# Editing a nanobody against a Turicibacter cupin

The target is a cupin from Turicibacter, possibly a single domain of the protein.

Target sequence: MSEQNQFYKLKSLNEAQRVIASNSKFRTVYFKFDVGRGLPKHSHNGYATIYVIKGEIGMSFSDGQSYELLTGDFLSFDARVEHDVLATLESEILVTISESLD

Starting nanobody, numbered sequentially along the chain: QVQLVESGGGLAQAGGSLRLSCAASGRISSIQYMAWFRQPPGKEREFVAAGGWDSDVTYYADSVKGRFTISRDNAKNTVYLQMNSLKPEDTAVYYCAALFASGGSGPYLKAYWGQGTQVTVSS

Predicted structure:
Amino acid sequence: MSEQNQFYKLKSLNEAQRVIASNSKFRTVYFKFDVGRGLPKHSHNGYATIYVIKGEIGMSFSDGQSYELLTGDFLSFDARVEHDVLATLESEILVTISESLD
Amino acid sequence: QVQLVESGGGLAQAGGSLRLSCAASGRISSIQYMAWFRQPPGKEREFVAAGGWDSDVTYYADSVKGRFTISRDNAKNTVYLQMNSLKPEDTAVYYCAALFASGGSGPYLKAYWGQGTQVTVSS
């Protein structure tokens, strides 16, 4: 492995978005959303997880499923299904996305 | 752009009801959510409810669950907030918002806001 280990104190980040891990297998992104912000409808050719560090988000999927995730909740999902994220409180989340399945 | 016009605010007594309306016009085809926010006196704007534009997905703040209902009339491009069992704590300026995908500046929802309508609930 040619990449260095990376350490982050997430509580010290002063950014709305930060890629905190990126390699040939997955990417992890930190997001901070004010209420009413989020990720618009999109898809990715892979699998993903969302972990709610703090706050509350809604996730909806184009197949009709939806979830309300609170502080400490974790969701694993097929990112190929179109989905969105809406912050219903000020929120901080971690999103891990697999490398493309091509 | 999108234009949002709220109506239906006013004065109510505790335990009463009000129905807010938000009519959307202009570039409405890319709206993902219509939402209601409120700003109580001396406080920051807070989320109340959201409904999917092309879906039946709804979200509610805990403080309003079971009392408020968001709905829409697609023929009129209008979103409603039915507010029942009103409390003095519901006193606020209520804002309609249309939530869109952000253009070329990143993958964020972006809100366009109405002018707001005052709701006052007396004890």
């Amino acid at each position: 492995m040619s990449e260095q280990n990376q350490f982050y104190k997430l509580k010290s980040l002063n950014e709305a978005q930060r890629v905190i891990a990126s390699n040939s297998k997955f990417r992890t992104v930190y997001f901070k959303f004010d209420v009413g912000r989020g990720l618009p409808k999109h898809s990715h050719n892979g699998y993903a997880t969302i972990y709610v560090i703090k706050g509350e988000i809604g996730m909806s999927f184009s197949d009709g499923q939806s979830y309300e995730l609170l502080t400490g909740d974790f969701l694993s999902f097929d990112a190929r299904v179109e989905h969105d994220v809406l912050a219903t409180l000020e929120s901080e989340i971690l999103v891990t996305i697999s490398e493309s399945l091509d | 752009q999108v234009q949002l016009v709220e109506s239906g605010g006013g004065l109510a007594q505790a335990g009463g009801s009000l129905r807010l309306s938000c009519a959307a016009s202009g570039r409405i085809s890319s709206i993902q959510y219509m939402a209601w926010f409120r700003q109580p006196p001396g406080k920051e704007r807070e989320f109340v409810a959201a409904g999917g534009w092309d879906s039946d997905v709804t979200y509610y703040a805990d403080s309003v669950k079971g009392r408020f209902t968001i709905s829409r009339d697609n023929a009129k491009n209008t979103v409603y907030l039915q507010m029942n069992s009103l409390k003095p704590e519901d006193t606020a300026v209520y804002y309609c918002a249309a939530l869109f995908a952000s253009g070329g500046s990143g993958p964020y929802l972006k809100a366009y806001w109405g002018q707001g309508t005052q709701v006052t609930v007396s004890s």

All structures and effects described here are predictions from modelling, and none has been measured in an experiment.

## CDR3 and the target's R37–P40 stretch

The first candidate carries L109Y in the nanobody's CDR3. L109 lies against target R37, G38 and P40, and its backbone hydrogen-bonds to R37 and G38. Predicted affinity rises, and this candidate becomes the parent, the design that receives further edits. Y109 loses the G38 hydrogen bond but keeps the other contacts and also reaches target L39 and L86. The larger ring probably covers nonpolar surface that leucine leaves open.

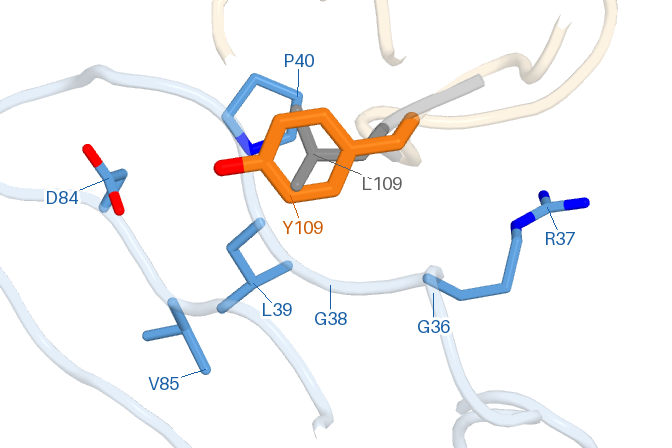
L109Y beside target R37–P40, with the old side chain in gray, the new one in orange and target residues in blue. In every panel, a dashed line is a polar contact in that particular model; the text counts only contacts that most of the models share.

A101P changes a CDR3 alanine that rests against target P40. The edit is predicted to be neutral and is not kept. Proline makes the same contact, and although nanobody Q32 gains a hydrogen bond to target D84, no overall advantage follows.

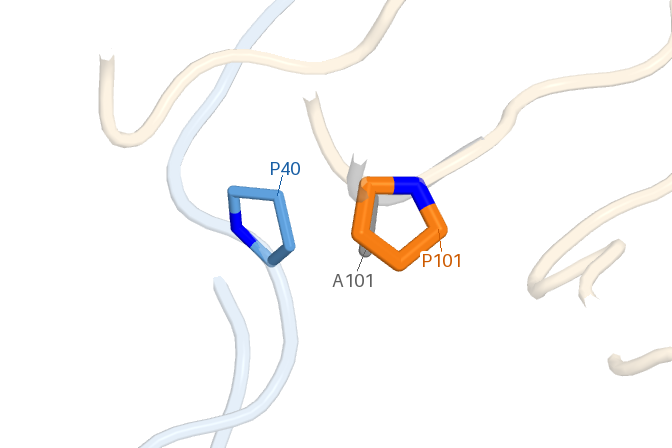
A101P next to target P40.

L99F enlarges a CDR3 leucine that only grazes target G36 and L86. Computed binding drops sharply, so L99 stays. The candidate has no reliable binding pose from which to read contacts. One possibility is that the rigid ring does not fit the space available, even though leucine contributes little direct contact.

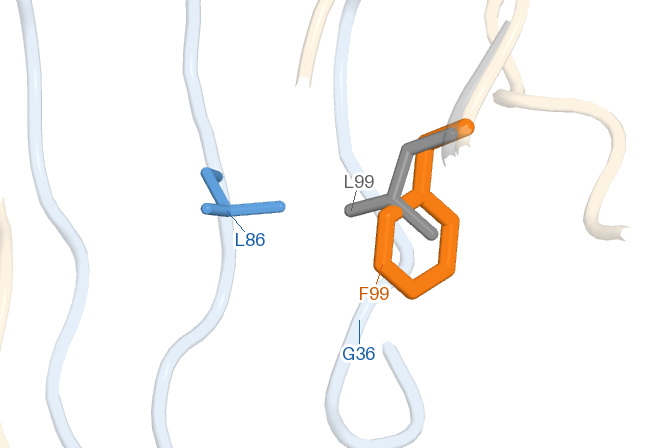
L99F near target G36 and L86.

P107Y replaces a CDR3 proline that sits against target L39. This candidate ranks level with the parent, which is retained. The tyrosine merely brushes target G38, L39 and P40, so its extra bulk apparently finds little use in this loop.

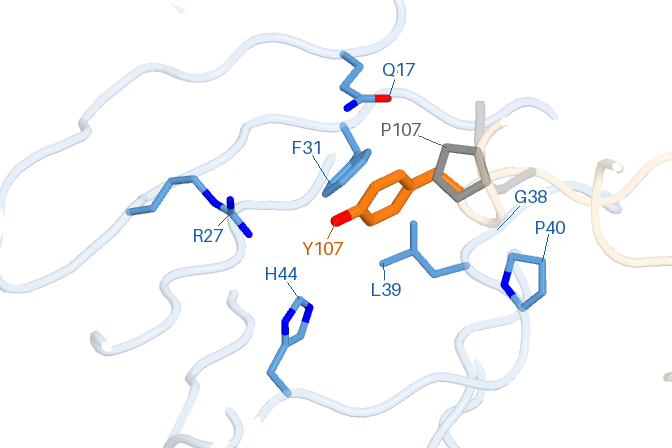
P107Y with target G38, L39, P40 and surrounding residues.

Next door, nanobody Y108 hydrogen-bonds to target Q17 and leans on F31, F33 and R37. With Y108D, the modelled interaction gets stronger, and the edit joins the parent. Aspartate gives up Q17 and both phenylalanines, but stays against R37, forms a salt bridge with it and hydrogen-bonds to the target's G38 backbone. A well-placed negative charge seems to be worth more here than the aromatic contacts it displaces.

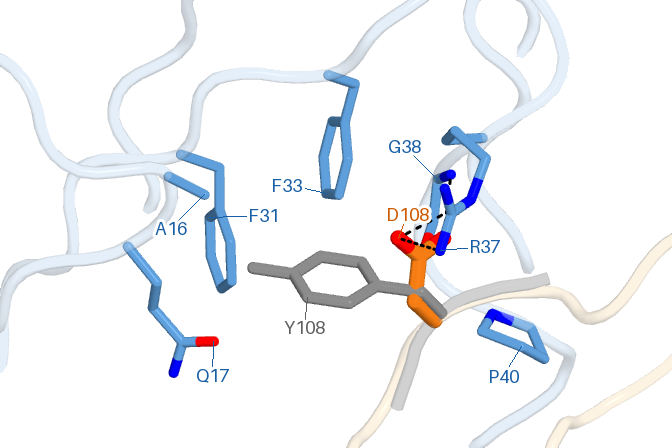
Y108D among target Q17, F31, F33, R37 and G38.

Y109K returns to the nanobody tyrosine that spans target R37–P40 and L86, and that in this parent also hydrogen-bonds to the target's V85 backbone. The edit is predicted to be strongly deleterious and is dropped. Lysine retains only its backbone hydrogen bond to R37. The whole pose shifts, rearranging nanobody Y59's contacts and breaking those of Y33 with target S60 and F47 with target V35. A flexible, charged side chain is probably a poor substitute on a surface that accepts leucine and favors tyrosine.

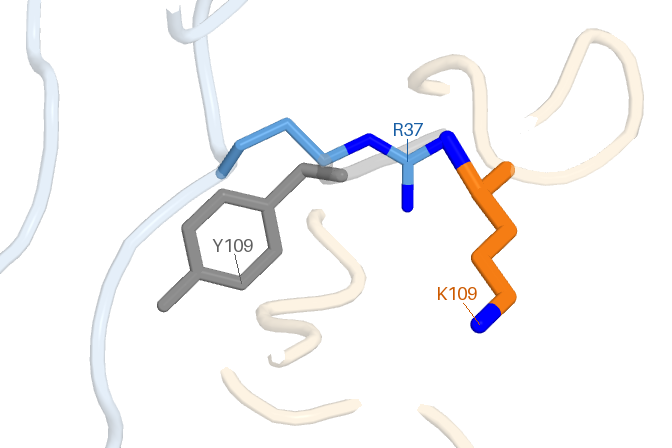
Y109K beside target R37, with the old binder laid onto the new pose.

## CDR2 and the target strands

In CDR2, nanobody Y59 lies across target G58 and E68 and hydrogen-bonds to the backbone of M59 and S60. The Y59N candidate ranks far lower, and the tyrosine stays. No dependable pose emerges. Asparagine can form hydrogen bonds, but it probably lacks the reach and flat surface needed to cover these strands.

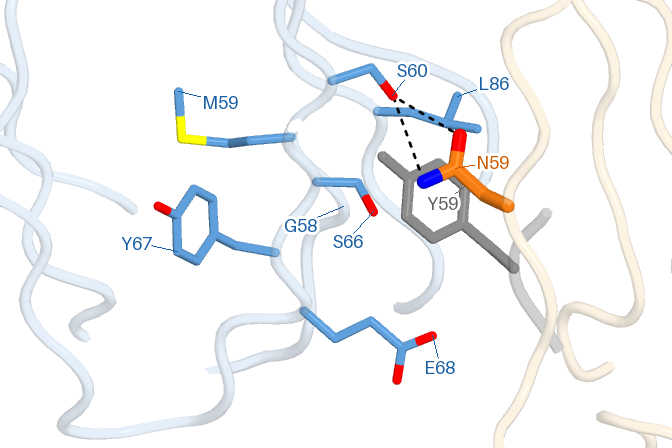
Y59N facing target G58, M59, S60 and E68.

## CDR1 and CDR3 around the target's P40–K41 loop

Q32E alters a CDR1 glutamine that touches target P40 and hydrogen-bonds to the K41 backbone. Predicted affinity holds steady, and the parent is unchanged. Glutamate keeps both interactions and adds contact with K41, but brings its negative charge close to target D84. The gain and the repulsion may cancel.

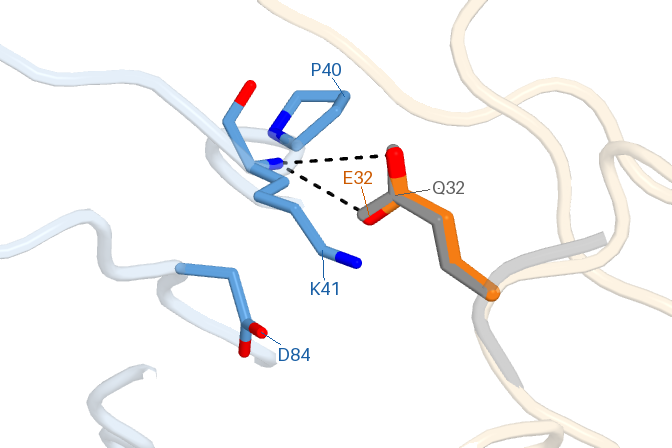
Q32E near target P40, K41 and D84.

A101D puts a charge on the small CDR3 residue that meets target P40. Computed binding is essentially unchanged, so alanine remains. Aspartate still touches P40 and finds no charged partner, while nanobody Y59 loses its hydrogen bond to the target's S60 backbone. With alanine, proline and aspartate ranking alike, this position looks tolerant.

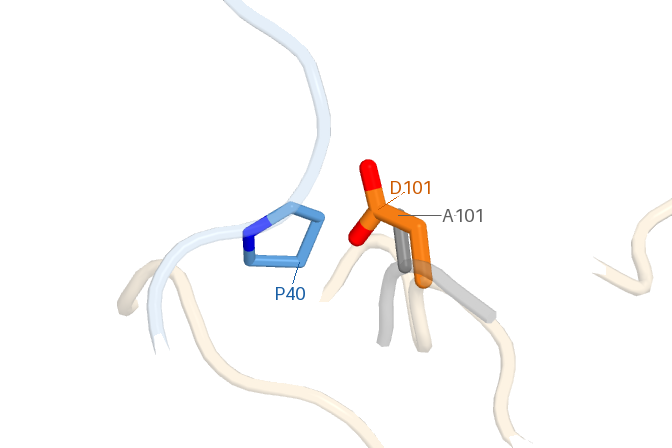
A101D beside target P40.

Q32H offers a ring in place of the nanobody glutamine that contacts target P40 and the K41 backbone. The modelled interaction gets weaker, and the edit is discarded. Histidine touches both P40 and K41 but loses the hydrogen bond. Glutamine and glutamate both make that bond, which suggests that it matters more than contact alone.

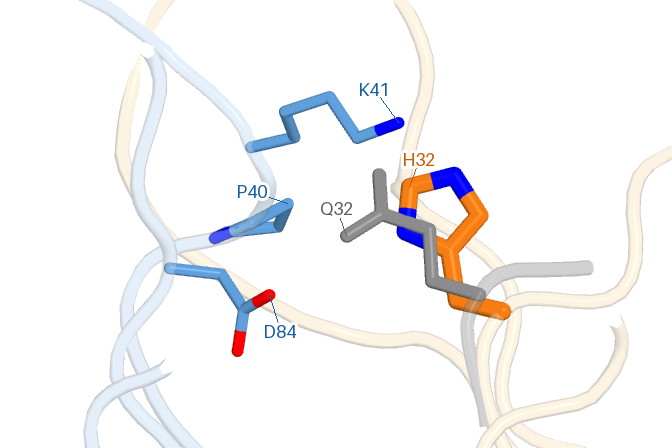
Q32H with target P40, K41 and D84.

G106P/P107Y changes two adjacent CDR3 residues. G106 has no lasting target contact, and P107 now only skims target Q17 and G38–P40. The pair is predicted to be beneficial, and both edits enter the parent. P106 also makes no lasting contact, but Y107 lies against target P40 and H42 and hydrogen-bonds to the backbone of P40 and K41.

P107Y alone was neutral, so the new proline may shape the loop to present the tyrosine. However, that earlier candidate also lacked D108, and G106P is never tried alone, so neither edit can take sole credit.

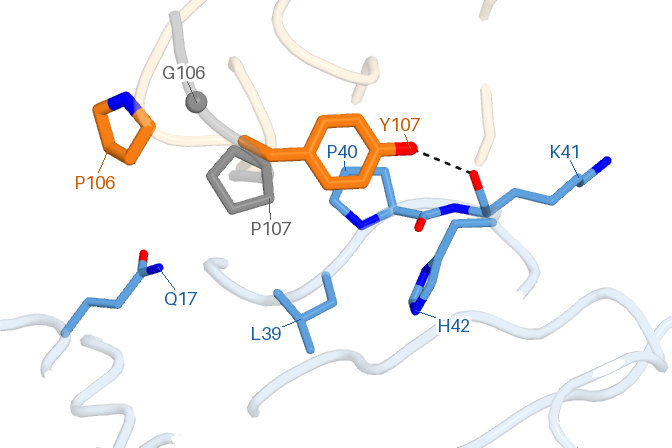
G106P/P107Y near target L39, P40, K41 and H42.

Q32E/Y109K combines two earlier edits on this new parent, where nanobody Q32 hydrogen-bonds to the target's K41 backbone and Y109 covers target R37–P40 and L86. Predicted affinity falls steeply, and neither edit is kept. The model cannot settle on a pose. Y109K is the likelier cause, since it was very damaging by itself on the previous parent, whereas Q32E was neutral.

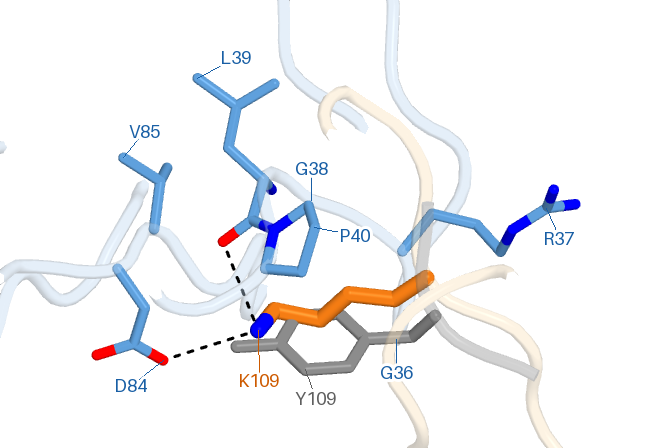
The Y109K edit of this pair, with target G36–P40, D84 and V85.

## CDR2 and CDR1 around target S60

Y59E replaces the CDR2 tyrosine, which still contacts target G58 and E68 and hydrogen-bonds to the M59 backbone. Computed binding goes down by a wide margin, and the parent stands. Without a trustworthy pose, the reason is uncertain. Glutamate removes the ring and may also be repelled by target E68.

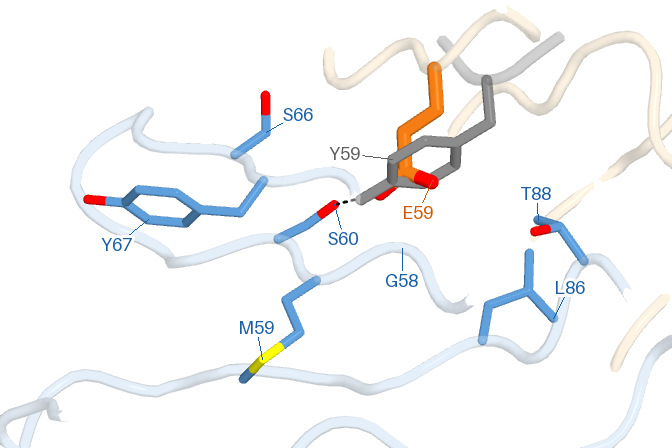
Y59E facing target G58, M59, S60 and neighboring strand residues.

Y59I puts a purely hydrophobic side chain against the same target residues, G58, M59 and E68. This candidate ranks far below the parent and is set aside, again without a credible pose. Polar, acidic and aliphatic replacements all fare badly, so the site probably needs tyrosine's combination of a flat ring and a far-reaching hydroxyl.

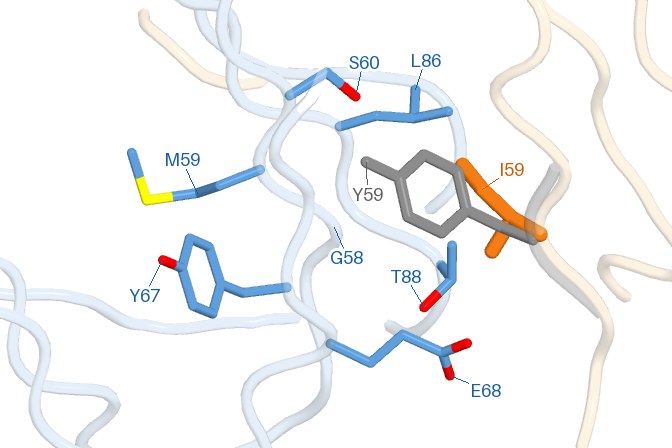
Y59I near target G58, M59 and E68, with the variant laid onto the earlier design's pose.

V57A trims a CDR2 valine that rests on target S60 and S66. The predicted effect is neutral, and valine is retained. Alanine makes only faint contact with the two serines, suggesting that this patch contributes little.

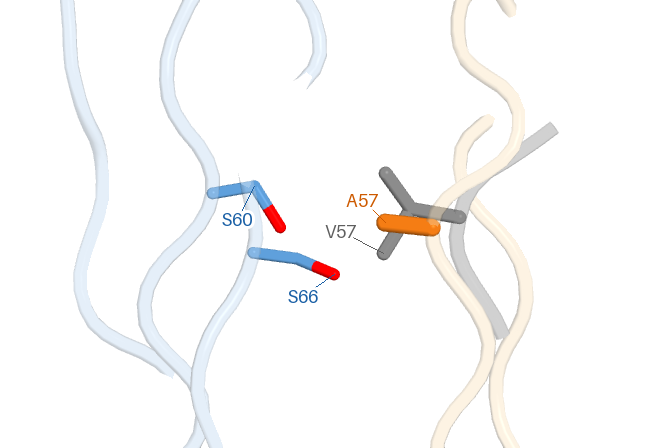
V57A beside target S60 and S66.

Y33H/Y107H exchanges two nanobody tyrosines for histidines. Y33, in CDR1, hydrogen-bonds to target S60 and D84 and sits against D84 and L86. Y107 contacts target P40 and H42 and bonds to the P40 and K41 backbone. The modelled interaction gets much weaker, and the pair is rejected.

H33 keeps the D84 hydrogen bond and the L86 contact but loses S60. H107 loses both hydrogen bonds and only grazes target G38–P40, while nanobody Q32 regains contact with P40. The shorter rings probably cannot reach all the tyrosines' partners, though the loss cannot be divided between the two edits.

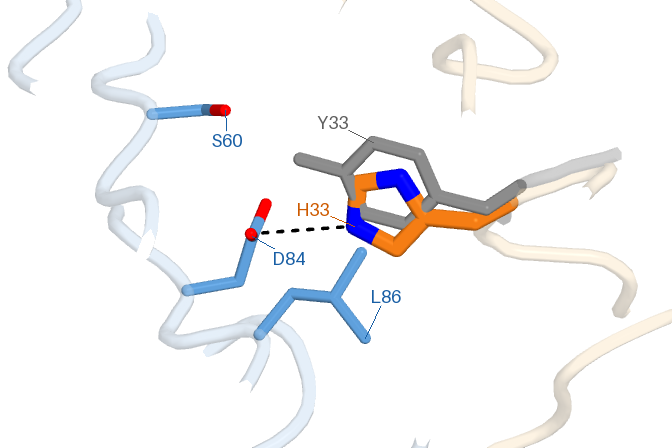
The Y33H edit of this pair, with target S60, D84 and L86.

## The interface as a whole

The best design overall carries G106P/P107Y/Y108D/L109Y, all in CDR3. It ranks far higher than the starting nanobody, and its interface is predicted with confidence.

Final sequence: QVQLVESGGGLAQAGGSLRLSCAASGRISSIQYMAWFRQPPGKEREFVAAGGWDSDVTYYADSVKGRFTISRDNAKNTVYLQMNSLKPEDTAVYYCAALFASGGSPYDYKAYWGQGTQVTVSS

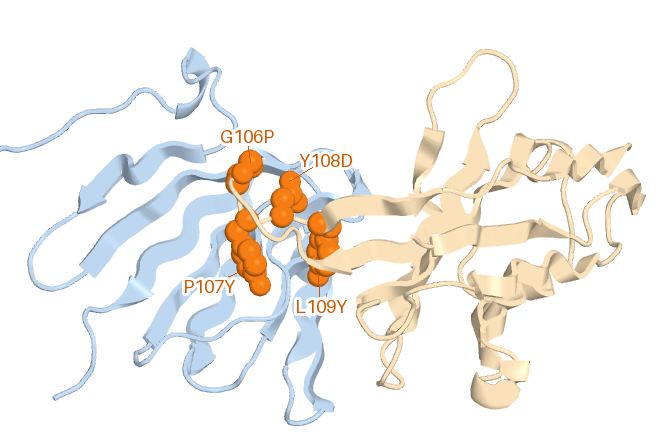
The final complex, with the target in pale blue, the nanobody in pale orange and the side chains that differ from the start as orange spheres.

The predictions favor a binder whose CDR3 follows the target from R37 to H42. They favor tyrosine at binder position 109 to cover target L39, P40 and L86, and aspartate at 108 to pair with target R37. Tyrosine at 107 bonds to the target's loop backbone, with a benefit seen only alongside binder P106 and D108.

On the target strands, the predictions favor keeping binder Y59 over target G58, M59 and E68. Binder Y33, bridging target S60 and D84, also appears worth keeping, although it is changed only in a pair. Binder position 32 suits glutamine or glutamate, which can bond to the target's K41 backbone, while positions 57 and 101 tolerate the replacements tried. Framework residues F37 and F47 against target V35, and K65 paired with target E68, are present at both start and finish but are never varied.

The changes to avoid in the binder, according to the predictions, are lysine at 109, phenylalanine at 99, histidine at 32, histidines at 33 and 107 together, and asparagine, glutamate or isoleucine at 59.